# Designing a minibinder against nitrogen regulatory protein P-II

The target was nitrogen regulatory protein P-II from Nitrosomonadales.

Target sequence: MIGVKRIELVVESIEKEEVIQQLESINIKSYTIYHHVGGRGERGLRDGSAFGEKFENITFVIACAENQLKSVIETLRPILKRYGGMCLVSDAKWLLH

Starting binder sequence: MIEFELESEDGKHTLFVAYNPRRKSEDEMLEQLDAILEMFAARGIDFDHREARRRLRRALRAA

Computed backbone of the complex, before any changes:
Amino acid sequence: MIGVKRIELVVESIEKEEVIQQLESINIKSYTIYHHVGGRGERGLRDGSAFGEKFENITFVIACAENQLKSVIETLRPILKRYGGMCLVSDAKWLLH
Amino acid sequence: MIEFELESEDGKHTLFVAYNPRRKSEDEMLEQLDAILEMFAARGIDFDHREARRRLRRALRAA
């Protein structure tokens, strides 16, 4: 039985549309987008107002089979390098979608 | 140009970090790093924040 991996690609929200285009170009069409409100209680008191900060982040959550992980990561790596940010890879026991 | 990887304290998560120092200042990189690590910490995913900062600064200097 092949496990499922959870991939969270975190970039600045201003990169959203370009990252979507890159994901579609590599046929990653099933993902969930989460918008992070900067400074509104998950980041402590660093900035109580998220508006006007360049640190507003967005997360693309992608799930894949474990045997696809390497291929997906290599496809995402140029995106991460181009736009900057972070990619978290975790084991998961939940189904895609 | 800047890239490195961290493992969570429990070893179950790998975090890949990449930045282009021509697009972001060191302060902007550190701010985003701190914010994202705090986001993961709120979910119970812990990274060593001091080590993360050291890796970022080391990568900036080595380029």

All structures and binding outcomes here were computed, with no affinity measurements behind them.

## The first helix and the pairing strand

Candidate 1 changed the binder's Q to G at position 32 and F to Q at position 40, and predicted binding was reduced. Both sites lay in the first helix. Q32 had hydrogen-bonded to target N57, whereas glycine only grazed target M86. Q40 still met target L88, but with a polar side chain. The lost bond, poorer hydrophobic contact or glycine's low helix propensity could each have contributed.

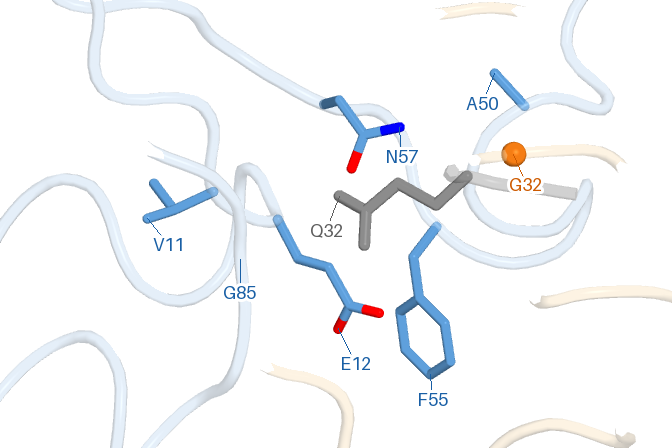
Q to G at position 32, with the old side chain in gray, the new residue in orange and target residues including E12, F55 and N57 in blue. Here and below, any dashes link polar atoms that lie close in one sampled model; the text follows the consensus of the predictions, so the two can differ.

Candidate 2 changed T to E at position 14 and F to I at position 16. The modelled interface improved, making this the running best. These positions in the binder's second strand kept their backbone hydrogen bonds to target V89 and C87. I16 reached target I73 as well as L80, which F16 had already touched, so a branched, strand-favoring residue may have fitted that hydrophobic patch better. Its effect was not separated from that of E14.

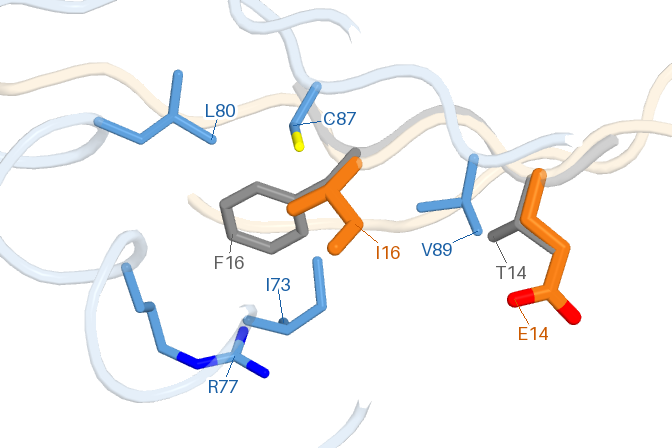
F to I at position 16 and T to E at position 14, with target I73, L80, C87 and V89.

With A to F at position 18 and M to S at position 39, candidate 3 left predicted binding essentially unchanged and was not kept. The ring retained alanine's contacts with target L80 and K81 and spread over G84 and G85. In the helix, serine gave up methionine's contacts with target V10 and H36. A gain and a loss may have cancelled.

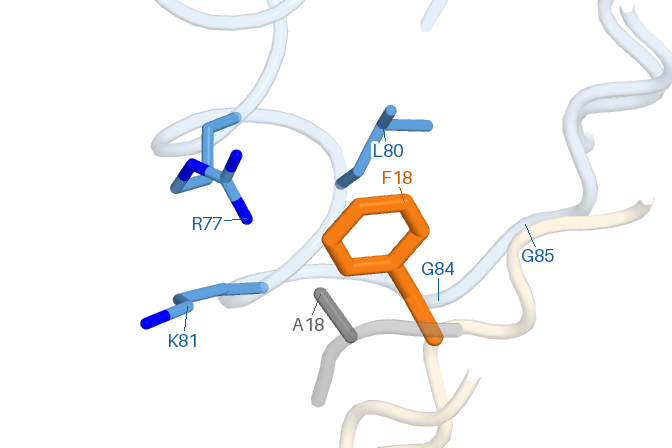
A to F at position 18, beside target L80, K81, G84 and G85.

Candidate 4 carried Q to N at position 32 and F to L at position 40, and predicted affinity fell. N32 preserved the hydrogen bond to target N57 but no longer lay against F55, while L40 scarcely reached target L88. Binder Y19 also lost contact with target G84 and G85. Packing thinned in several places, so neither mutation could be singled out.

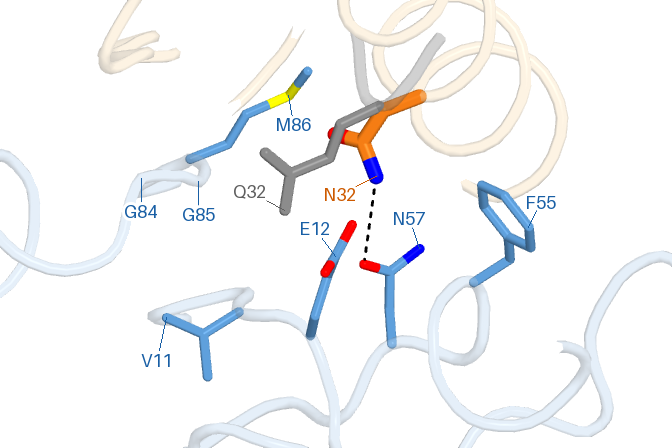
Q to N at position 32, near target F55, N57 and M86.

Candidate 5 combined H to F at position 13, I to R at position 36 and F to L at position 40. The modelled interface deteriorated. F13, in the loop before the pairing strand, exchanged a hydrogen bond to target S90 for packing against L88 and S90. R36 formed a salt bridge with target E8 but lacked isoleucine's contacts with V10 and N57. L40 still touched target L88. Lost packing, including some at binder A18 and Y19, may have outweighed the gains.

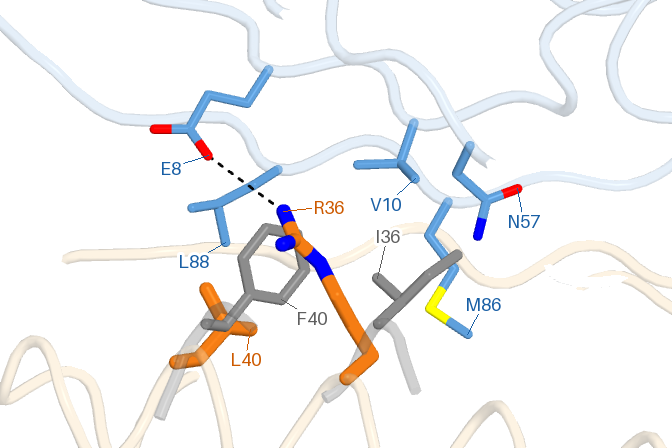
I to R at position 36 and F to L at position 40, with target E8, V10, M86 and L88.

Candidate 6 changed H to F at position 13, A to F at position 18 and I to R at position 36. Predicted affinity rose, and all three mutations entered the running best. F13 rested against target L88 and S90, and F18 covered target L80, G84 and G85. This time R36 kept the contacts with target V10 and M86 and hydrogen-bonded to N57. Glycines leave backbone exposed for a flat ring to lie on, which plausibly favored F18, although this candidate also differed from the previous one at position 40.

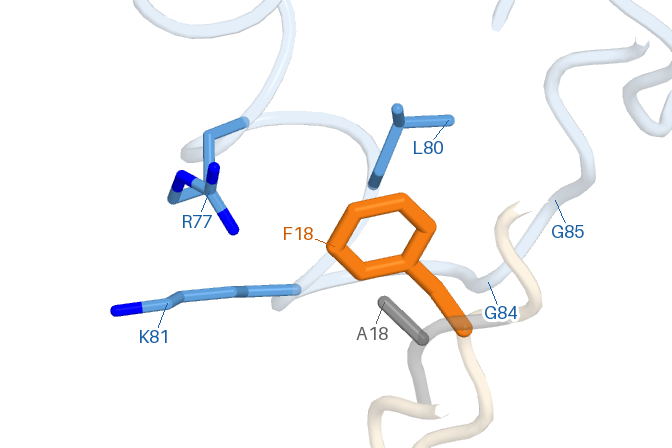
A to F at position 18, with target R77, L80, G84 and G85.

## Around the target's glycine turn and sheet face

Candidate 7 changed E to W at position 3, F to L at position 18 and E to D at position 38, and was expected to be a much weaker binder. Tryptophan in the first strand could not replace E3's salt bridge to target R77. L18 touched target L80 and K81 without covering the glycines, and binder N20 lost its hold on target R82. Position 38 had no lasting target contact in either form.

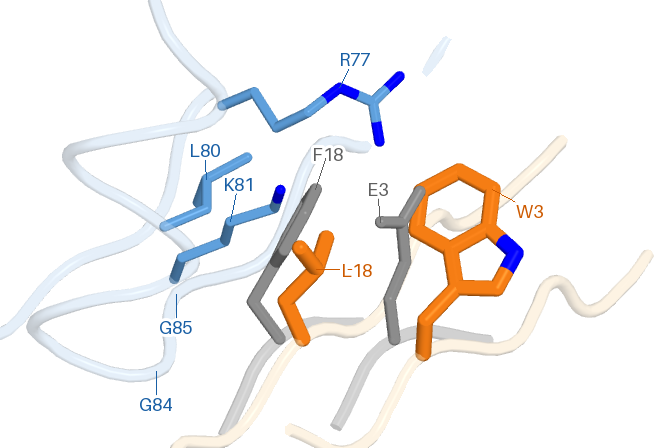
F to L at position 18 and E to W at position 3, near target R77, L80, K81 and G84.

In candidate 8, F to A at position 18 came with K to E at position 24, and predicted binding was sharply reduced. Alanine kept the backbone bond to target G85, but its packing shrank to L80. The charge reversal in the binder's loop removed a salt bridge with target E12. Both losses probably mattered.

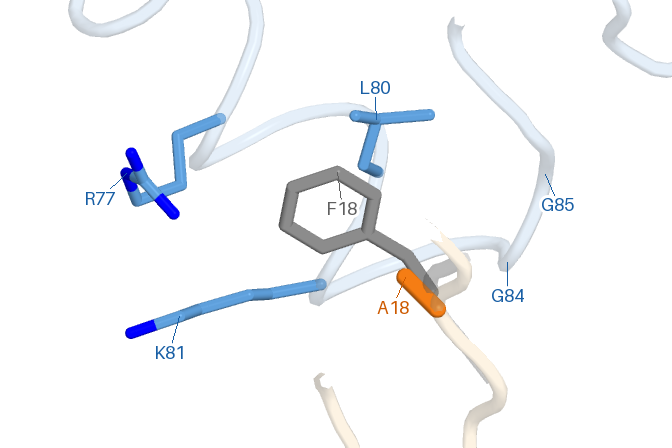
F to A at position 18, with target L80, G84 and G85.

Candidate 9 changed Q to N at position 32 and R to I at position 36. Predicted affinity stayed about level, and the running best stood. The hydrogen bonds from Q32 to target E12 and from R36 to target N57 disappeared, as did R36's contact with target V10, while isoleucine remained against M86. Those interactions were apparently dispensable here, or offset by a new contact between binder F18 and target K81.

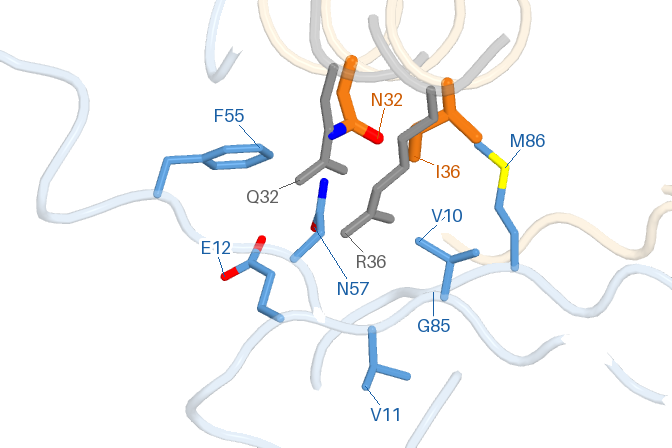
R to I at position 36 and Q to N at position 32, among target V10, E12, N57 and M86.

Candidate 10 introduced E to M at position 3 and F to V at position 40, and the modelled interface deteriorated. Uncharged methionine gave up the salt bridge to target R77. F40 had spanned target V10 and L88, whereas valine, shorter and less suited to a helix, only brushed L88. A new salt bridge from binder R36 to target E8 was evidently too little compensation.

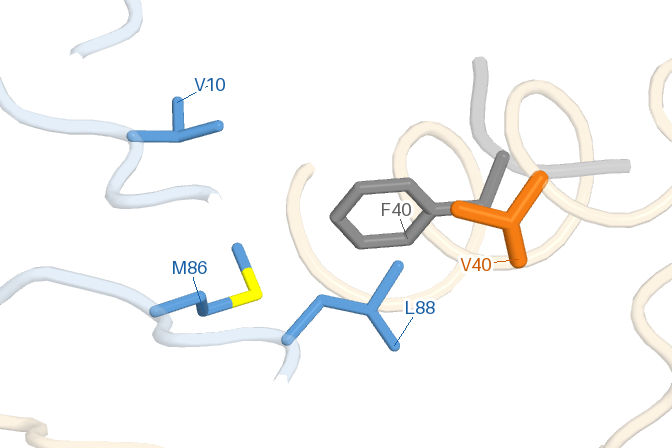
F to V at position 40, facing target V10, M86 and L88.

Candidate 11 paired F to A at position 18 with D to H at position 46. Predicted affinity fell. Removing the ring again uncovered target G84 and G85, and binder N20 stopped leaning on target R82. Neither residue at loop position 46 engaged the target steadily, making position 18 the likelier cause.

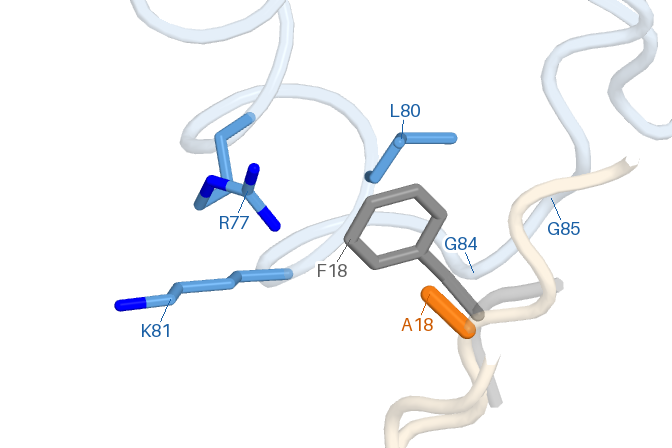
F to A at position 18, near target L80, K81, G84 and G85.

## The pairing strand, its flanking loops and the chain ends

Candidate 12 changed L to R at position 15, R to D at position 23 and F to L at position 40. Predicted binding was greatly reduced. Previously, L15 had sat against target M86 and L88, R23 against target Y83, and F40 against target V10 and L88. The mutant could not be placed reliably, so its contacts were unknown. Putting a charge into the hydrophobic contact at position 15 was one plausible cause.

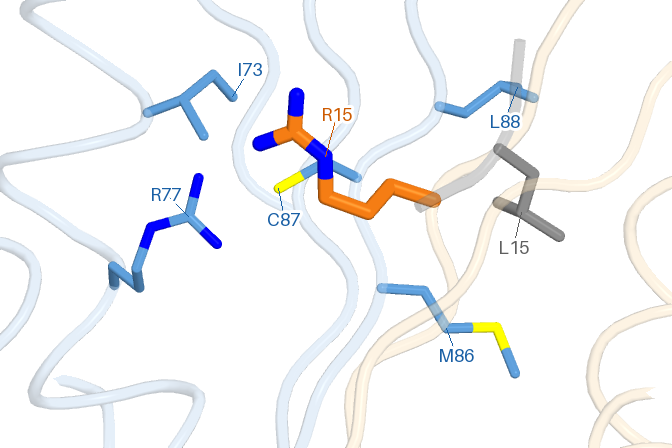
L to R at position 15, laid onto the earlier design's pose, with target M86, C87 and L88.

With I to V at position 2 and A to S at position 63, candidate 13 was expected to be a stronger binder and became the running best. Neither position, near opposite ends of the chain, touched the target consistently before or after. The contacts did not explain the gain.

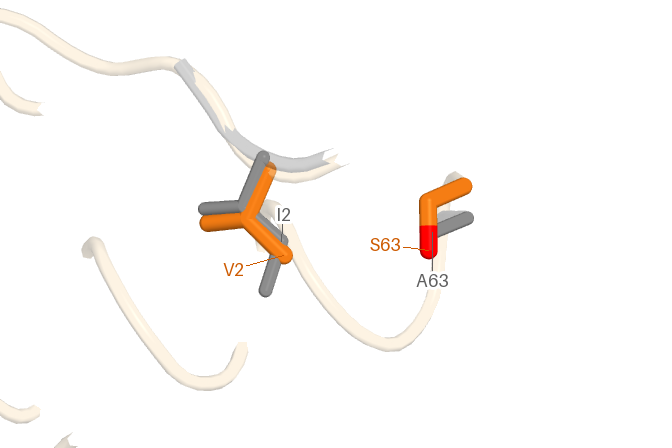
I to V at position 2 and A to S at position 63, with no target residue close enough to draw.

Candidate 14 reverted E to T at position 14 and R to I at position 36, and predicted binding was reduced. The backbone bond to target V89 survived, while I36 kept target M86 but lost V10 and N57. Since isoleucine had been tolerated in candidate 9, the mutation at position 14 may have mattered, though its contacts showed no reason why.

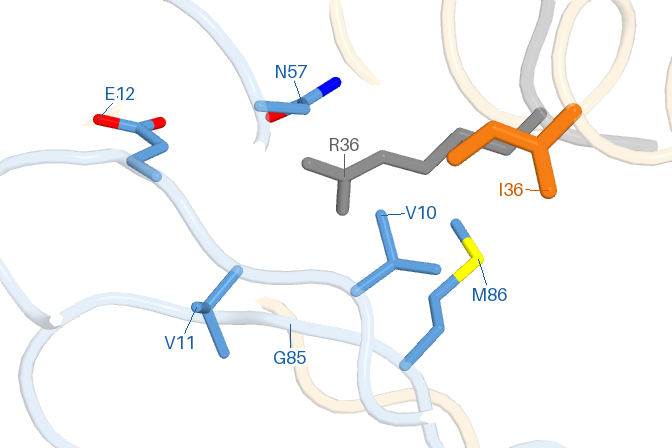
R to I at position 36, beside target V10, N57 and M86.

Candidate 15 changed E to T at position 14 and F to A at position 18. Predicted affinity fell steeply. Both backbone bonds remained, but the ring's packing against target K81, G84 and G85 vanished. Binder N20 and R23 also lost packing with target R82 and Y83, although R23 gained a salt bridge to target E15. The drop exceeded that of candidate 11, again suggesting a cost for threonine.

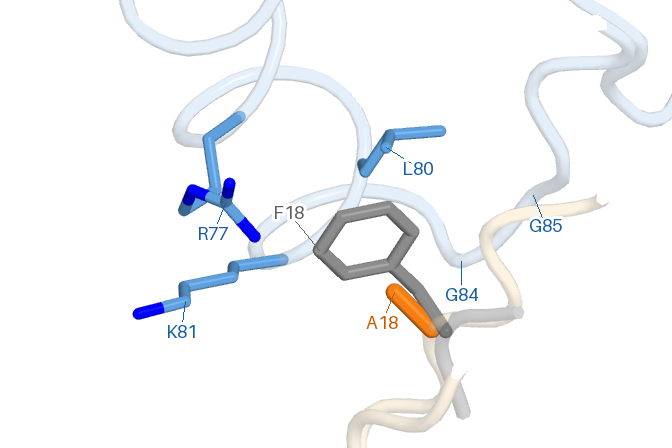
F to A at position 18, with target K81, G84 and G85.

Candidate 16 combined E to K at position 3, F to V at position 13 and L to A at position 33, and the modelled interface deteriorated severely. Lysine put a positive charge beside target R77, replacing a salt bridge with likely repulsion. V13 reached target L88 but no longer S90. Position 33 only skimmed target M86 either way, though alanine might have loosened the binder's own core.

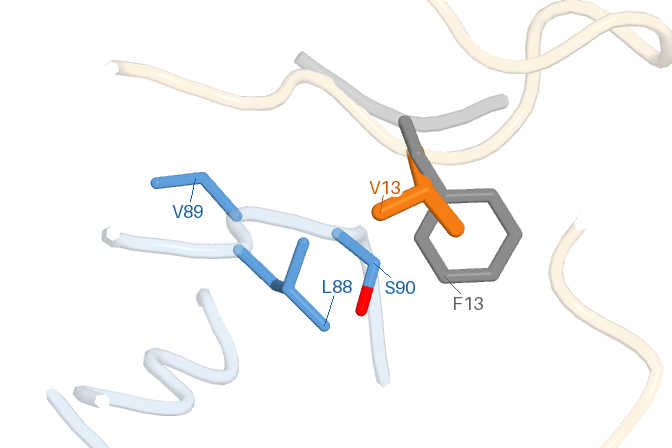
F to V at position 13, alongside target L88, V89 and S90.

Candidate 17 changed F to N at position 13 and N to D at position 20, and was expected to be a weaker binder. N13 hydrogen-bonded to target S90 but surrendered the contact with L88. N20 had bonded to the backbone of target R82, whereas D20 made no stable contact, perhaps because aspartate lacks the amide needed to donate a hydrogen bond.

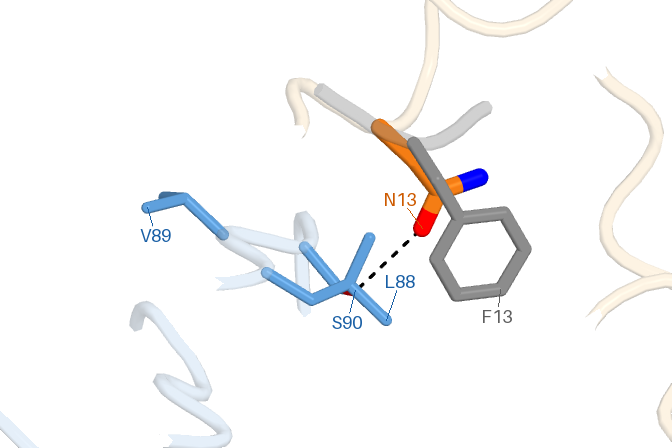
F to N at position 13, with target L88, V89 and S90.

For candidate 18, E to Q at position 14 and F to Y at position 18 left predicted binding about the same, and neither was kept. Both backbone bonds persisted, and tyrosine covered target L80, G84 and G85, though not K81. This suggested that either ring could serve at position 18 and that position 14 did not require a negative charge.

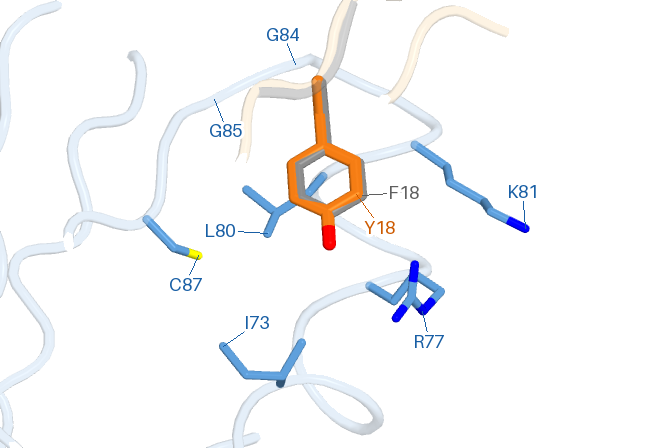
F to Y at position 18, near target L80, K81, G84 and G85.

Candidate 19 changed Y to F at position 19 and F to L at position 40. Predicted binding was improved, giving a new running best. Y19 had only glanced off target G84 and M86, whereas F19 settled against M86. L40 kept the contact with target L88, and binder R23 gained a salt bridge to target E12, while R36 lost its bond to target N57. Dropping the hydroxyl may have suited the nonpolar methionine. Leucine's own effect was never isolated, so its earlier setbacks may have reflected the accompanying mutations.

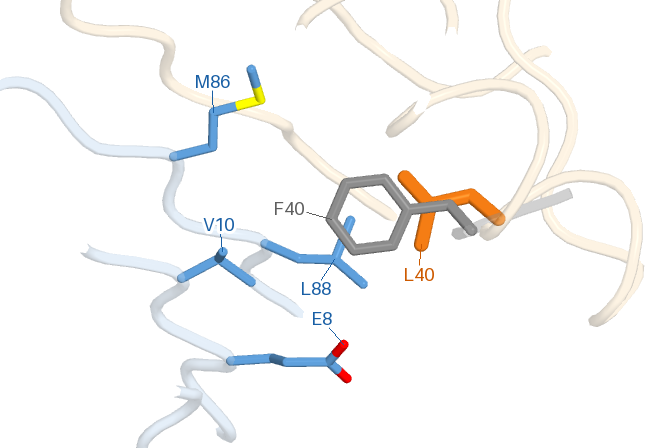
F to L at position 40, with target E8, V10, M86 and L88.

## The whole interface

Candidate 19 was the best design overall, with a confidently modelled interface and predicted binding far better than at the start. It carried forward the mutations of candidates 2, 6 and 13 alongside its own.

Final binder sequence: MVEFELESEDGKFELIVFFNPRRKSEDEMLEQLDARLEMLAARGIDFDHREARRRLRRALRAS

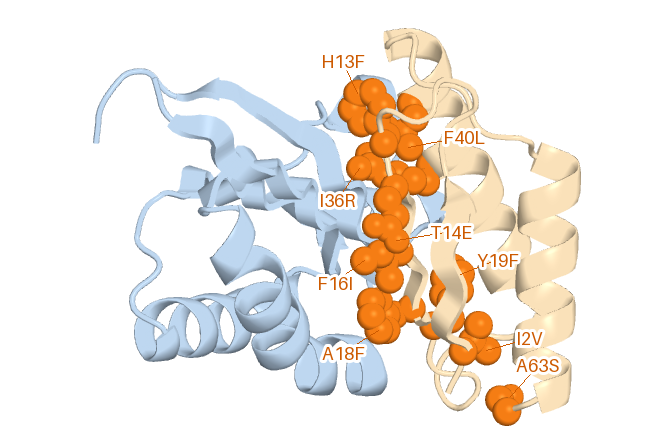
The final complex, with the target in pale blue, the binder in pale orange and side chains that differ from the start as orange spheres.

The predictions favored a binder strand paired through the backbone at positions 14, 16 and 18 with target V89, C87 and G85. The clearest side-chain preference was an aromatic ring, F or Y, at position 18 over the target's glycine turn. Isoleucine at position 16 and E or Q at position 14 accompanied it. Hydrophobic residues at binder positions 13, 15, 17, 19, 40 and 47 covered target M86 and L88, with F favored at 13 and 19 and either F or L workable at 40. Binder R36 lay across target V10 and M86, though the case for its charge was weak.

Around that core, the favored designs kept an acid at position 3 for target R77, asparagine at position 20 for the backbone of target R82, and basic residues at 23 and 24 near target E12.

The predictions argued against alanine or leucine at position 18, arginine at 15, small or polar residues at 13, valine or glutamine at 40, loss of the acid at 3, and acids at 20, 23 or 24. Every candidate carried more than one mutation, so these preferences remained inferences, firmest where a pattern recurred.